Q: What surface does this minibinder cover on its target, the cobalamin biosynthesis protein CbiX from unclassified Betaproteobacteria?

Target: MNDQAIILFAHGARDPDWAAPFGIIQQQLQAARPQVQVMLAFQDFMTPTLEAAVAQSAAQGAKRIVLVPLFMAQGGHLKQDLPLLVGKIRQQHPQLELQVMPAIGDAPEILRAITDWVLRGASYT

Starting binder: MSERERLEARARRLIREIAELAIRVLEAKKRGDDEEADDAWNRLLFAMVKLKRARERLAALSQ

Here is the predicted structure of the unmutated complex.
Amino acid sequence: MNDQAIILFAHGARDPDWAAPFGIIQQQLQAARPQVQVMLAFQDFMTPTLEAAVAQSAAQGAKRIVLVPLFMAQGGHLKQDLPLLVGKIRQQHPQLELQVMPAIGDAPEILRAITDWVLRGASYT
Amino acid sequence: MSERERLEARARRLIREIAELAIRVLEAKKRGDDEEADDAWNRLLFAMVKLKRARERLAALSQ
């Protein structure tokens, strides 16, 4: 049953190649969960927007959405804007269960992975 | 310097730049500097794209 979606939410950039690493994550998640709709969404410069991705997922039958913020940090504007945007989406879709995960920059396992990767690379000369 | 040697040097520089940017992200996160962490992270992502492009060009030279 296709009642769950995962939305990977990133800032976006004028150069769409910026999102290539997130496309790899989307593809790997989609392969691991063929019955779950896995999408990318963007705040600026790129489509779809988060609101559009949620609407599309709901139209495809999603009842539960896991929002994954792909941000290293929530700078001033994003820190205020994301809760407001999530609240607006919940108001627009009151029957959806919207779970917002911590941003990847707040996940200890992600920070440890970055640390380990740097330590392995620090021997380059 | 051959095109291969220039691309290899560029790839090595990009790998070092990515590592330096990763350190900047970690240090900014530790001190709670969200704007610096986000800026360094975005620069890191662009450097990764540039590195991918350099590696693709190197692979093309081996035809």
């Amino acid at each position: 049953m296709n009642d769950q979606a995962i939305i990977l939410f990133a800032h976006g950039a004028r150069d769409p190649d910026w999102a290539a690493p997130f496309g790899i994550i989307q593809q790997q998640l989609q392969a691991a969960r063929p019955q779950v709709q896995v999408m990318l969404a963007f705040q600026d410069f790129m489509t779809p927007t988060l609101e559009a991705a949620v609407a599309q997922s709901a139209a495809q039958g999603a009842k539960r959405i896991v929002l994954v913020p792909l941000f290293m940090a929530q700078g001033g504007h994003l820190k205020q804007d994301l809760p407001l945007l999530v609240g607006k989406i919940r108001q627009q879709h009151p029957q959806l269960e919207l779970q917002v995960m911590p941003a990847i920059g707040d996940a200890p396992e992600i920070l440890r992975a970055i640390t380990d990767w740097v330590l392995r690379g620090a021997s380059y000369t | 310097m051959s095109e291969r040697e220039r691309l290899e040097a560029r790839a090595r520089r990009l790998i070092r730049e990515i590592a330096e940017l990763a350190i900047r992200v970690l240090e900014a996160k530790k001190r709670g500097d969200d704007e610096e962490a986000d800026d360094a992270w975005n620069r890191l992502l662009f450097a990764m794209v540039k590195l991918k492009r350099a590696r693709e060009r190197l692979a093309a030279l081996s035809q």

A: Its two helices cover a largely hydrophobic patch, including the target's helical residues Trp18, Phe22, Ile114, Trp117 and Val118 and a loop carrying Met72 and Ala73. Target Asp15, Asp17 and Asp106 add negative charge. The structures are computed rather than measured, so every effect on binding is a prediction too.

Q: The first step swaps binder Ile23→Asp and Trp41→Leu, where the old residues touch target Val118 and Met72 respectively. What happens?

A: The variant scores far below the start, which remains the baseline. It has no reliable placement, plausibly because both swaps remove hydrophobic surface.

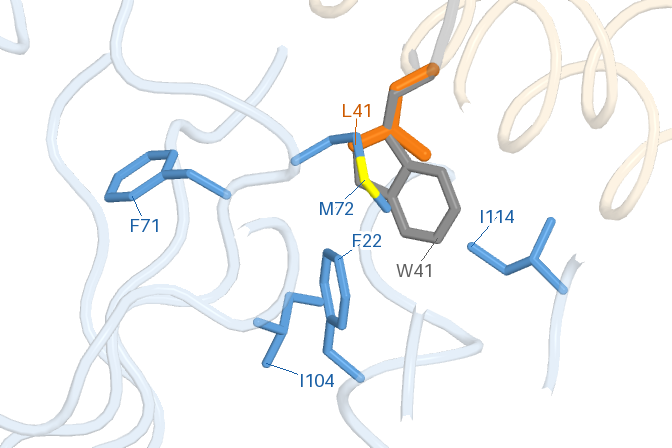
Trp41→Leu is overlaid on the earlier pose near target Phe22 and Met72, with the old side chain gray, the new orange and target residues blue. In every panel, a dashed line is a polar contact in that particular model; only those that persist from model to model count as bonds in the text.

Q: What about Ile23→Trp alone, at that contact with target Val118?

A: It scores level with the baseline and is not kept. Tryptophan only grazes Val118, suggesting that close packing here is dispensable.

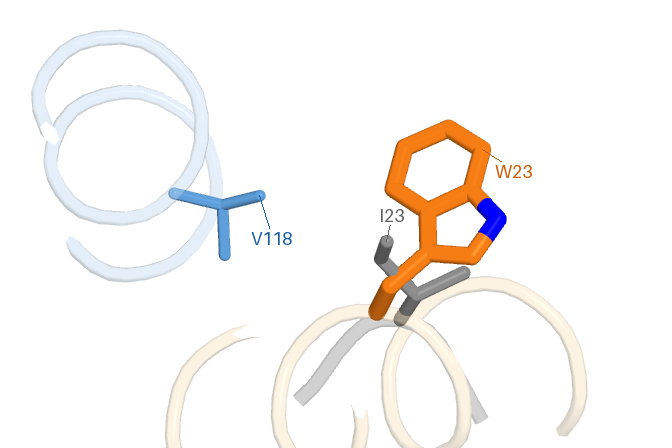
Ile23→Trp is shown beside target Val118.

Q: Next come Ile15→Met and Leu26→Phe. Ile15 has no steady partner, while Leu26 rests against target Ile114 and Thr115.

A: The pair scores below the baseline, with an uncertain pose. The ring may fit poorly against the target helix, though this step cannot separate the swaps.

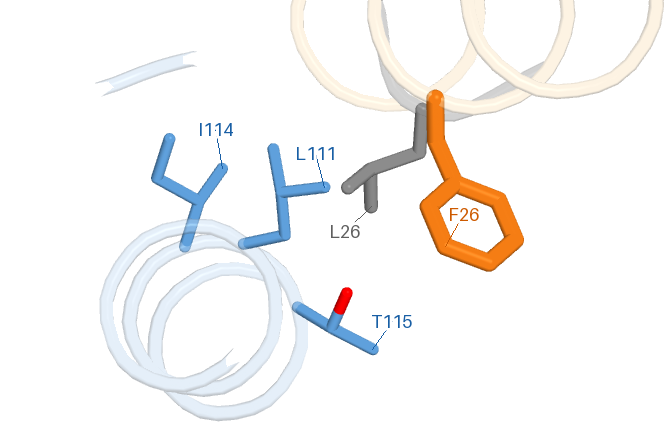
Leu26→Phe appears with target Leu111, Ile114 and Thr115.

Q: And Ile15→Arg with Asp38→Asn? Of the old residues, only Asp38 brushes the target, at Met72 and Ala73.

A: This scores above the baseline, and both swaps carry forward. Asn38 hydrogen-bonds to the backbone of both residues, while Arg15 finds no steady partner. Binder Asp34 gains a hydrogen bond to target Gly75, and binder Trp41 reaches target Phe22. An amide can donate hydrogen bonds where aspartate cannot, which may help, but neither swap is isolated.

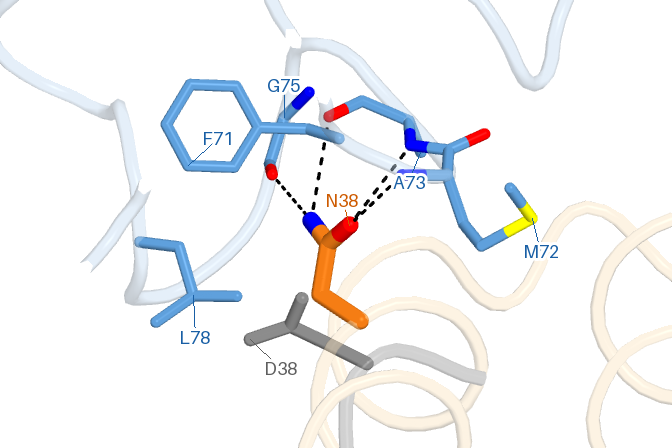
Asp38→Asn is shown with target Met72, Ala73 and Gly75.

Q: Suppose Asn38→Asp reverses that swap, while Leu45→Ile alters a contact with target Trp18 and Phe22?

A: The result is about even, so the baseline stands. The new loop hydrogen bonds disappear, Ile45 keeps both partners, and binder Glu35 and Val49 meet target Gly75 and Pro21 respectively. Those gains may compensate, or the amide may matter less than it seems.

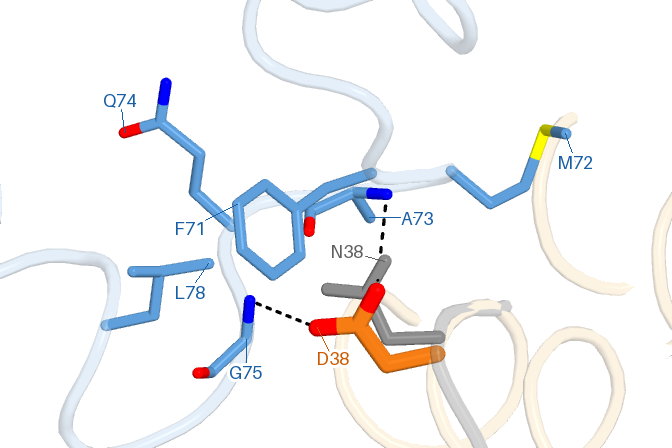
Asn38→Asp faces the target loop from Phe71 to Gly75.

Q: What of Asp34→Met with Asn38→Tyr? Both old residues hydrogen-bond to that target loop's backbone.

A: Together they score far below the baseline. No dependable pose emerges; larger side chains may crowd the loop while giving up its hydrogen bonds.

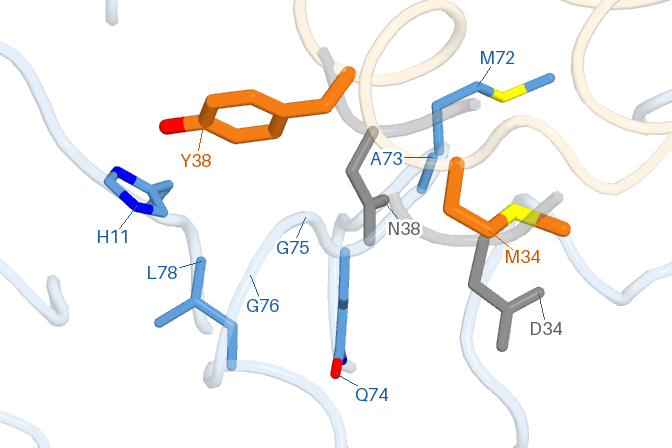
Asp34→Met and Asn38→Tyr appear with target Met72, Ala73 and Gly75.

Q: Binder Asn42 lightly touches target His11 and Trp18. How does Asn42→Met fare?

A: It scores about the same and is set aside. Methionine lies more snugly against both rings, but extra contact alone is apparently not enough.

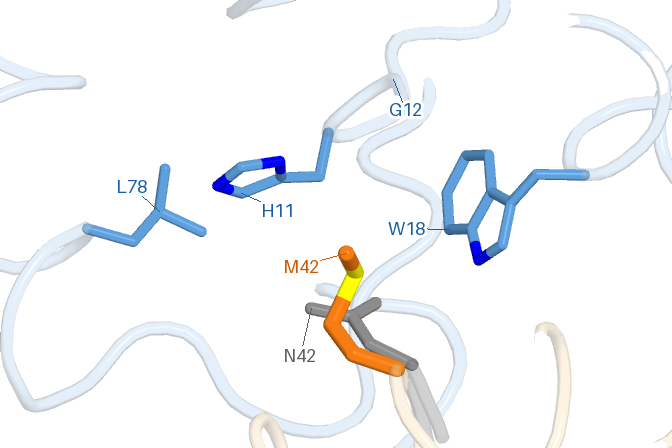
Asn42→Met is drawn beside target His11 and Trp18.

Q: How about Lys29→Thr with Ala37→Phe? Lys29 forms a salt bridge with target Asp106 and hydrogen bonds to the Met72 and Gly105 backbone; Ala37 skims Met72.

A: That variant scores far below the baseline and cannot be placed reliably. Threonine lacks lysine's reach and charge, and phenylalanine may collide with the loop. Either could be responsible.

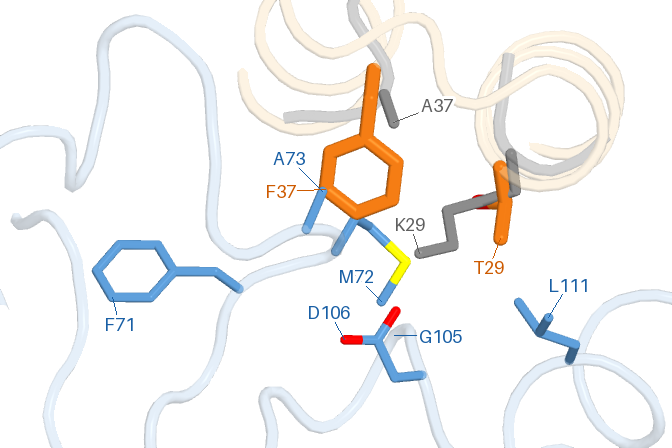
Lys29→Thr and Ala37→Phe are overlaid on the earlier pose near target Met72, Gly105 and Asp106.

Q: And Ile23→Phe with Asn38→Met, changing the contacts with target Val118 and the loop backbone?

A: They score below the baseline. Phe23 hardly reaches Val118, Met38 touches target Ala73 without hydrogen bonding, and binder Arg53 loses its salt bridge to target Asp15. The polar losses may add up.

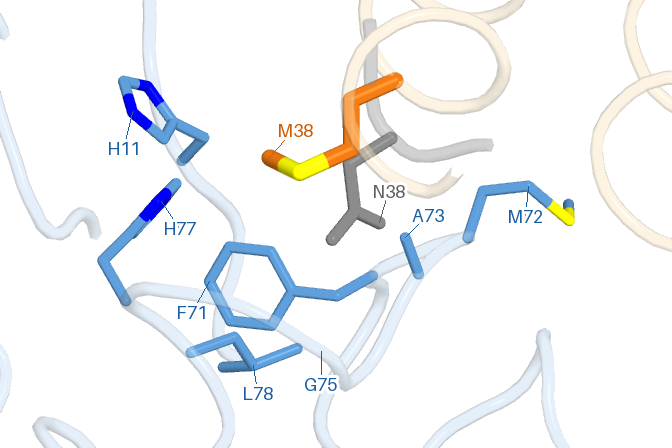
Asn38→Met is shown near target Phe71, Met72 and Ala73.

Q: What follows from Ile23→Met and Ala37→Leu, where the old residues meet target Val118 and, faintly, Met72?

A: The design lands far below the baseline, its pose unresolved. Since position 23 tolerates tryptophan, crowding at 37 is the likelier cause, though unproven.

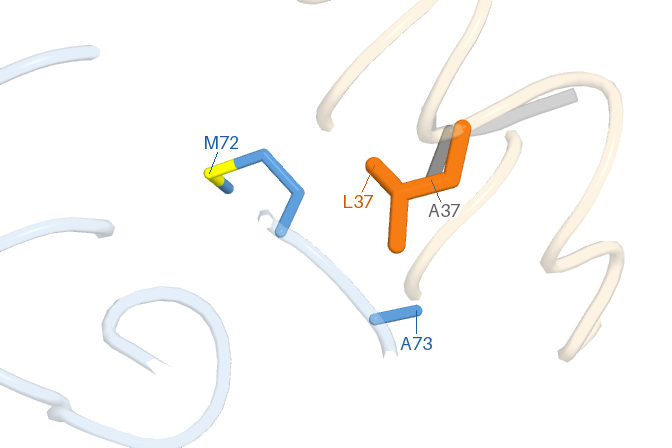
Ala37→Leu appears beside target Met72 and Ala73.

Q: What does Asn38→Gln do, given asparagine's bonds to target Met72 and Ala73?

A: It roughly ties, and asparagine stays. The longer amide preserves both backbone bonds, which may explain the tolerance, although binder Asp34 loses its bond to target Gly75.

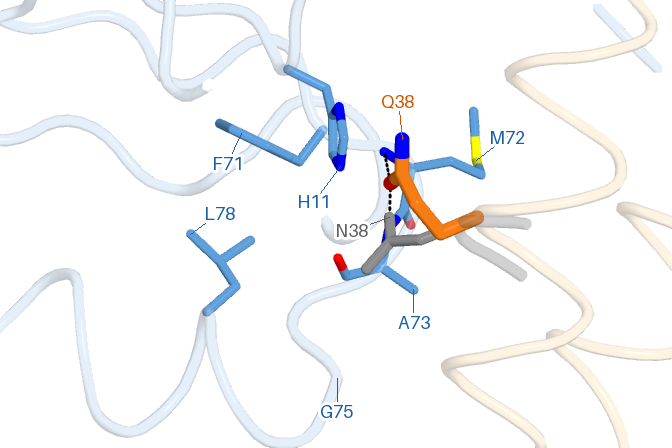
Asn38→Gln is drawn with target Met72, Ala73 and Gly75.

Q: Consider Ile23→Val with Leu45→Glu. Ile23 meets target Val118, and Leu45 lies against target Trp18 and Phe22.

A: This pair scores below the baseline, without a trustworthy pose. Burying a carboxylate against aromatic rings is probably costly, but valine may contribute.

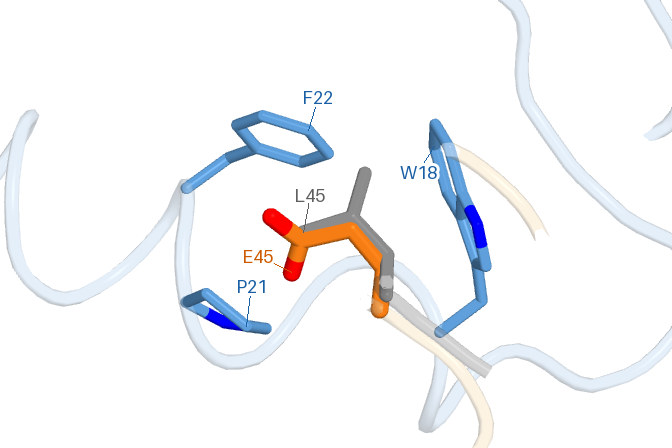
Leu45→Glu faces target Trp18, Pro21 and Phe22.

Q: And Leu26→Phe by itself, where leucine contacts target Ile114 and Thr115?

A: It scores far below the baseline, and here the swap is isolated. There is no reliable pose to inspect, but a rigid ring probably fails to fit leucine's space.

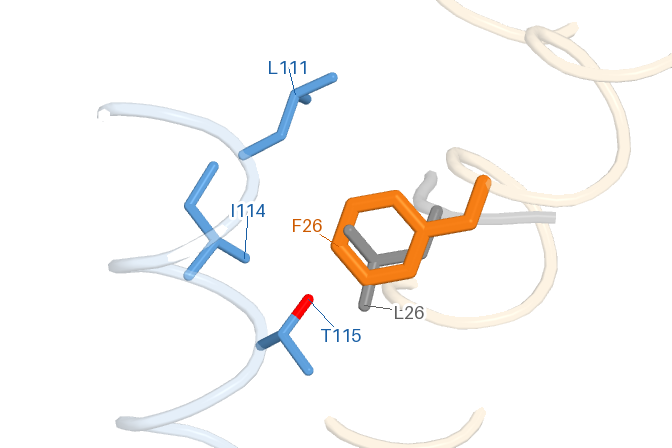
Leu26→Phe is shown against target Leu111, Ile114 and Thr115.

Q: Binder Phe46 leans on target Trp18. What about Phe46→His?

A: It scores above the baseline and replaces it. Histidine only brushes target Asp15 and Trp18, while binder Asn38 and Asn42 settle against target Phe71 and Trp18 respectively. A smaller polar ring may suit this acidic edge, though its own contacts do not explain the gain.

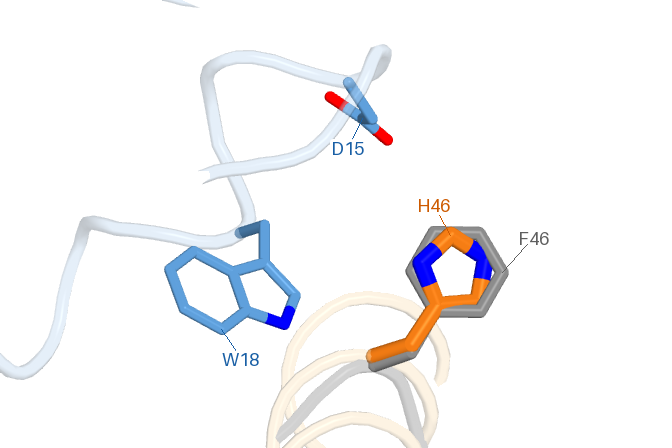
Phe46→His appears with target Asp15 and Trp18.

Q: Now take Ala22→Trp with Asn42→Phe. Ala22 touches target Trp117, and Asn42 lies against target His11 and Trp18.

A: The pair scores far above the baseline, and both swaps are kept. Trp22 spans target Met72, Leu111, Ile114, Thr115 and Val118, and hydrogen-bonds to Thr115. Phe42 retains its partners and its backbone bond to Trp18, adding target Ala13. Binder Ile23 and Leu26 lose their packing against the target, so tryptophan seems to take over that hydrophobic patch, though either ring could drive the gain.

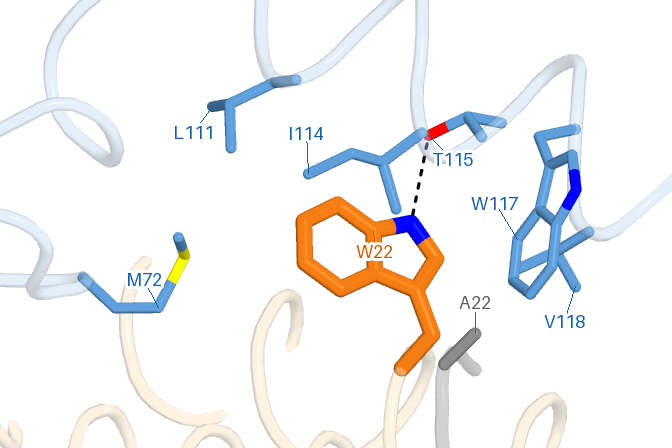
Ala22→Trp is shown among target Met72, Leu111, Ile114, Thr115, Trp117 and Val118.

Q: Binder Ala19 just reaches target Val118. How does Ala19→Leu compare?

A: It scores level with the baseline and is not adopted. Leucine presses against Val118, but binder Val49 loses contact with target Trp18, perhaps offsetting that.

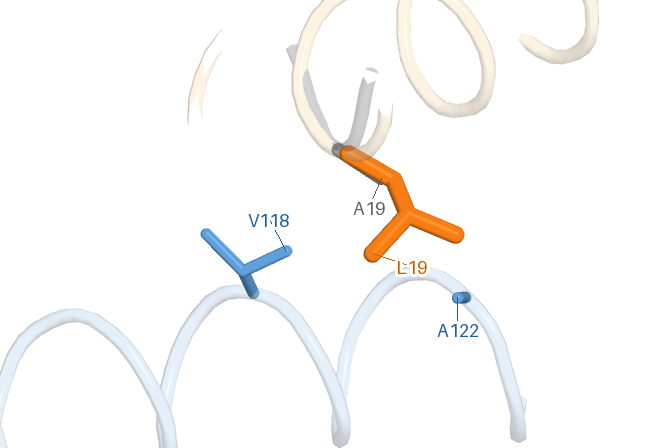
Ala19→Leu is drawn near target Val118 and Ala122.

Q: Which design is best overall?

A: The one carrying Ile15→Arg, Ala22→Trp, Asp38→Asn, Asn42→Phe and Phe46→His. It scores far above the start, with a confidently predicted interface.

Final binder: MSERERLEARARRLRREIAELWIRVLEAKKRGDDEEANDAWFRLLHAMVKLKRARERLAALSQ

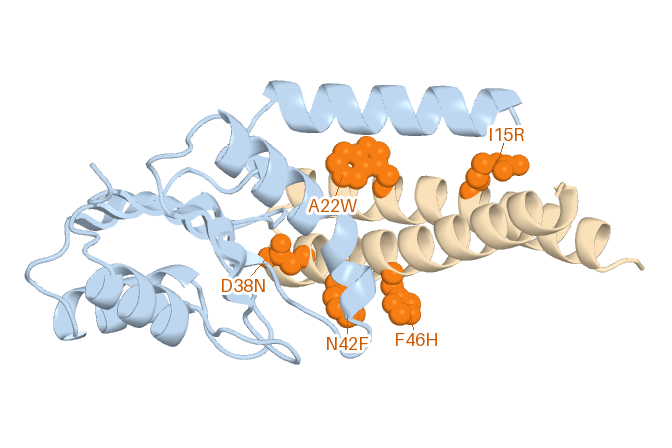
The final complex shows the target in pale blue and the binder in pale orange, with changed side chains as orange spheres.

Q: What does this target want from a binder?

A: The predictions favor a hydrophobic center: binder Trp22 and Trp41 around target Met72 and Ile114, Phe42 against target His11 and Trp18, and a nonpolar side chain at 45. Trp22 and Phe42 are supported only as a pair.

Around that center, the favored design has polar partners. Binder Lys29 pairs with target Asp106, and binder Arg53 with target Asp15 and Asp17. Binder Asp34 and an amide at 38 engage the target's loop backbone, although the amide's separate value is uncertain. At 46, histidine is preferred to phenylalanine.

The clearest thing to avoid is phenylalanine at 26. Paired swaps also argue against bulk at 37, tyrosine or methionine at 38, acids at 23 or 45, and shortening Lys29 or Trp41. Extra bulk at 19 or 23 brings no predicted gain in binding.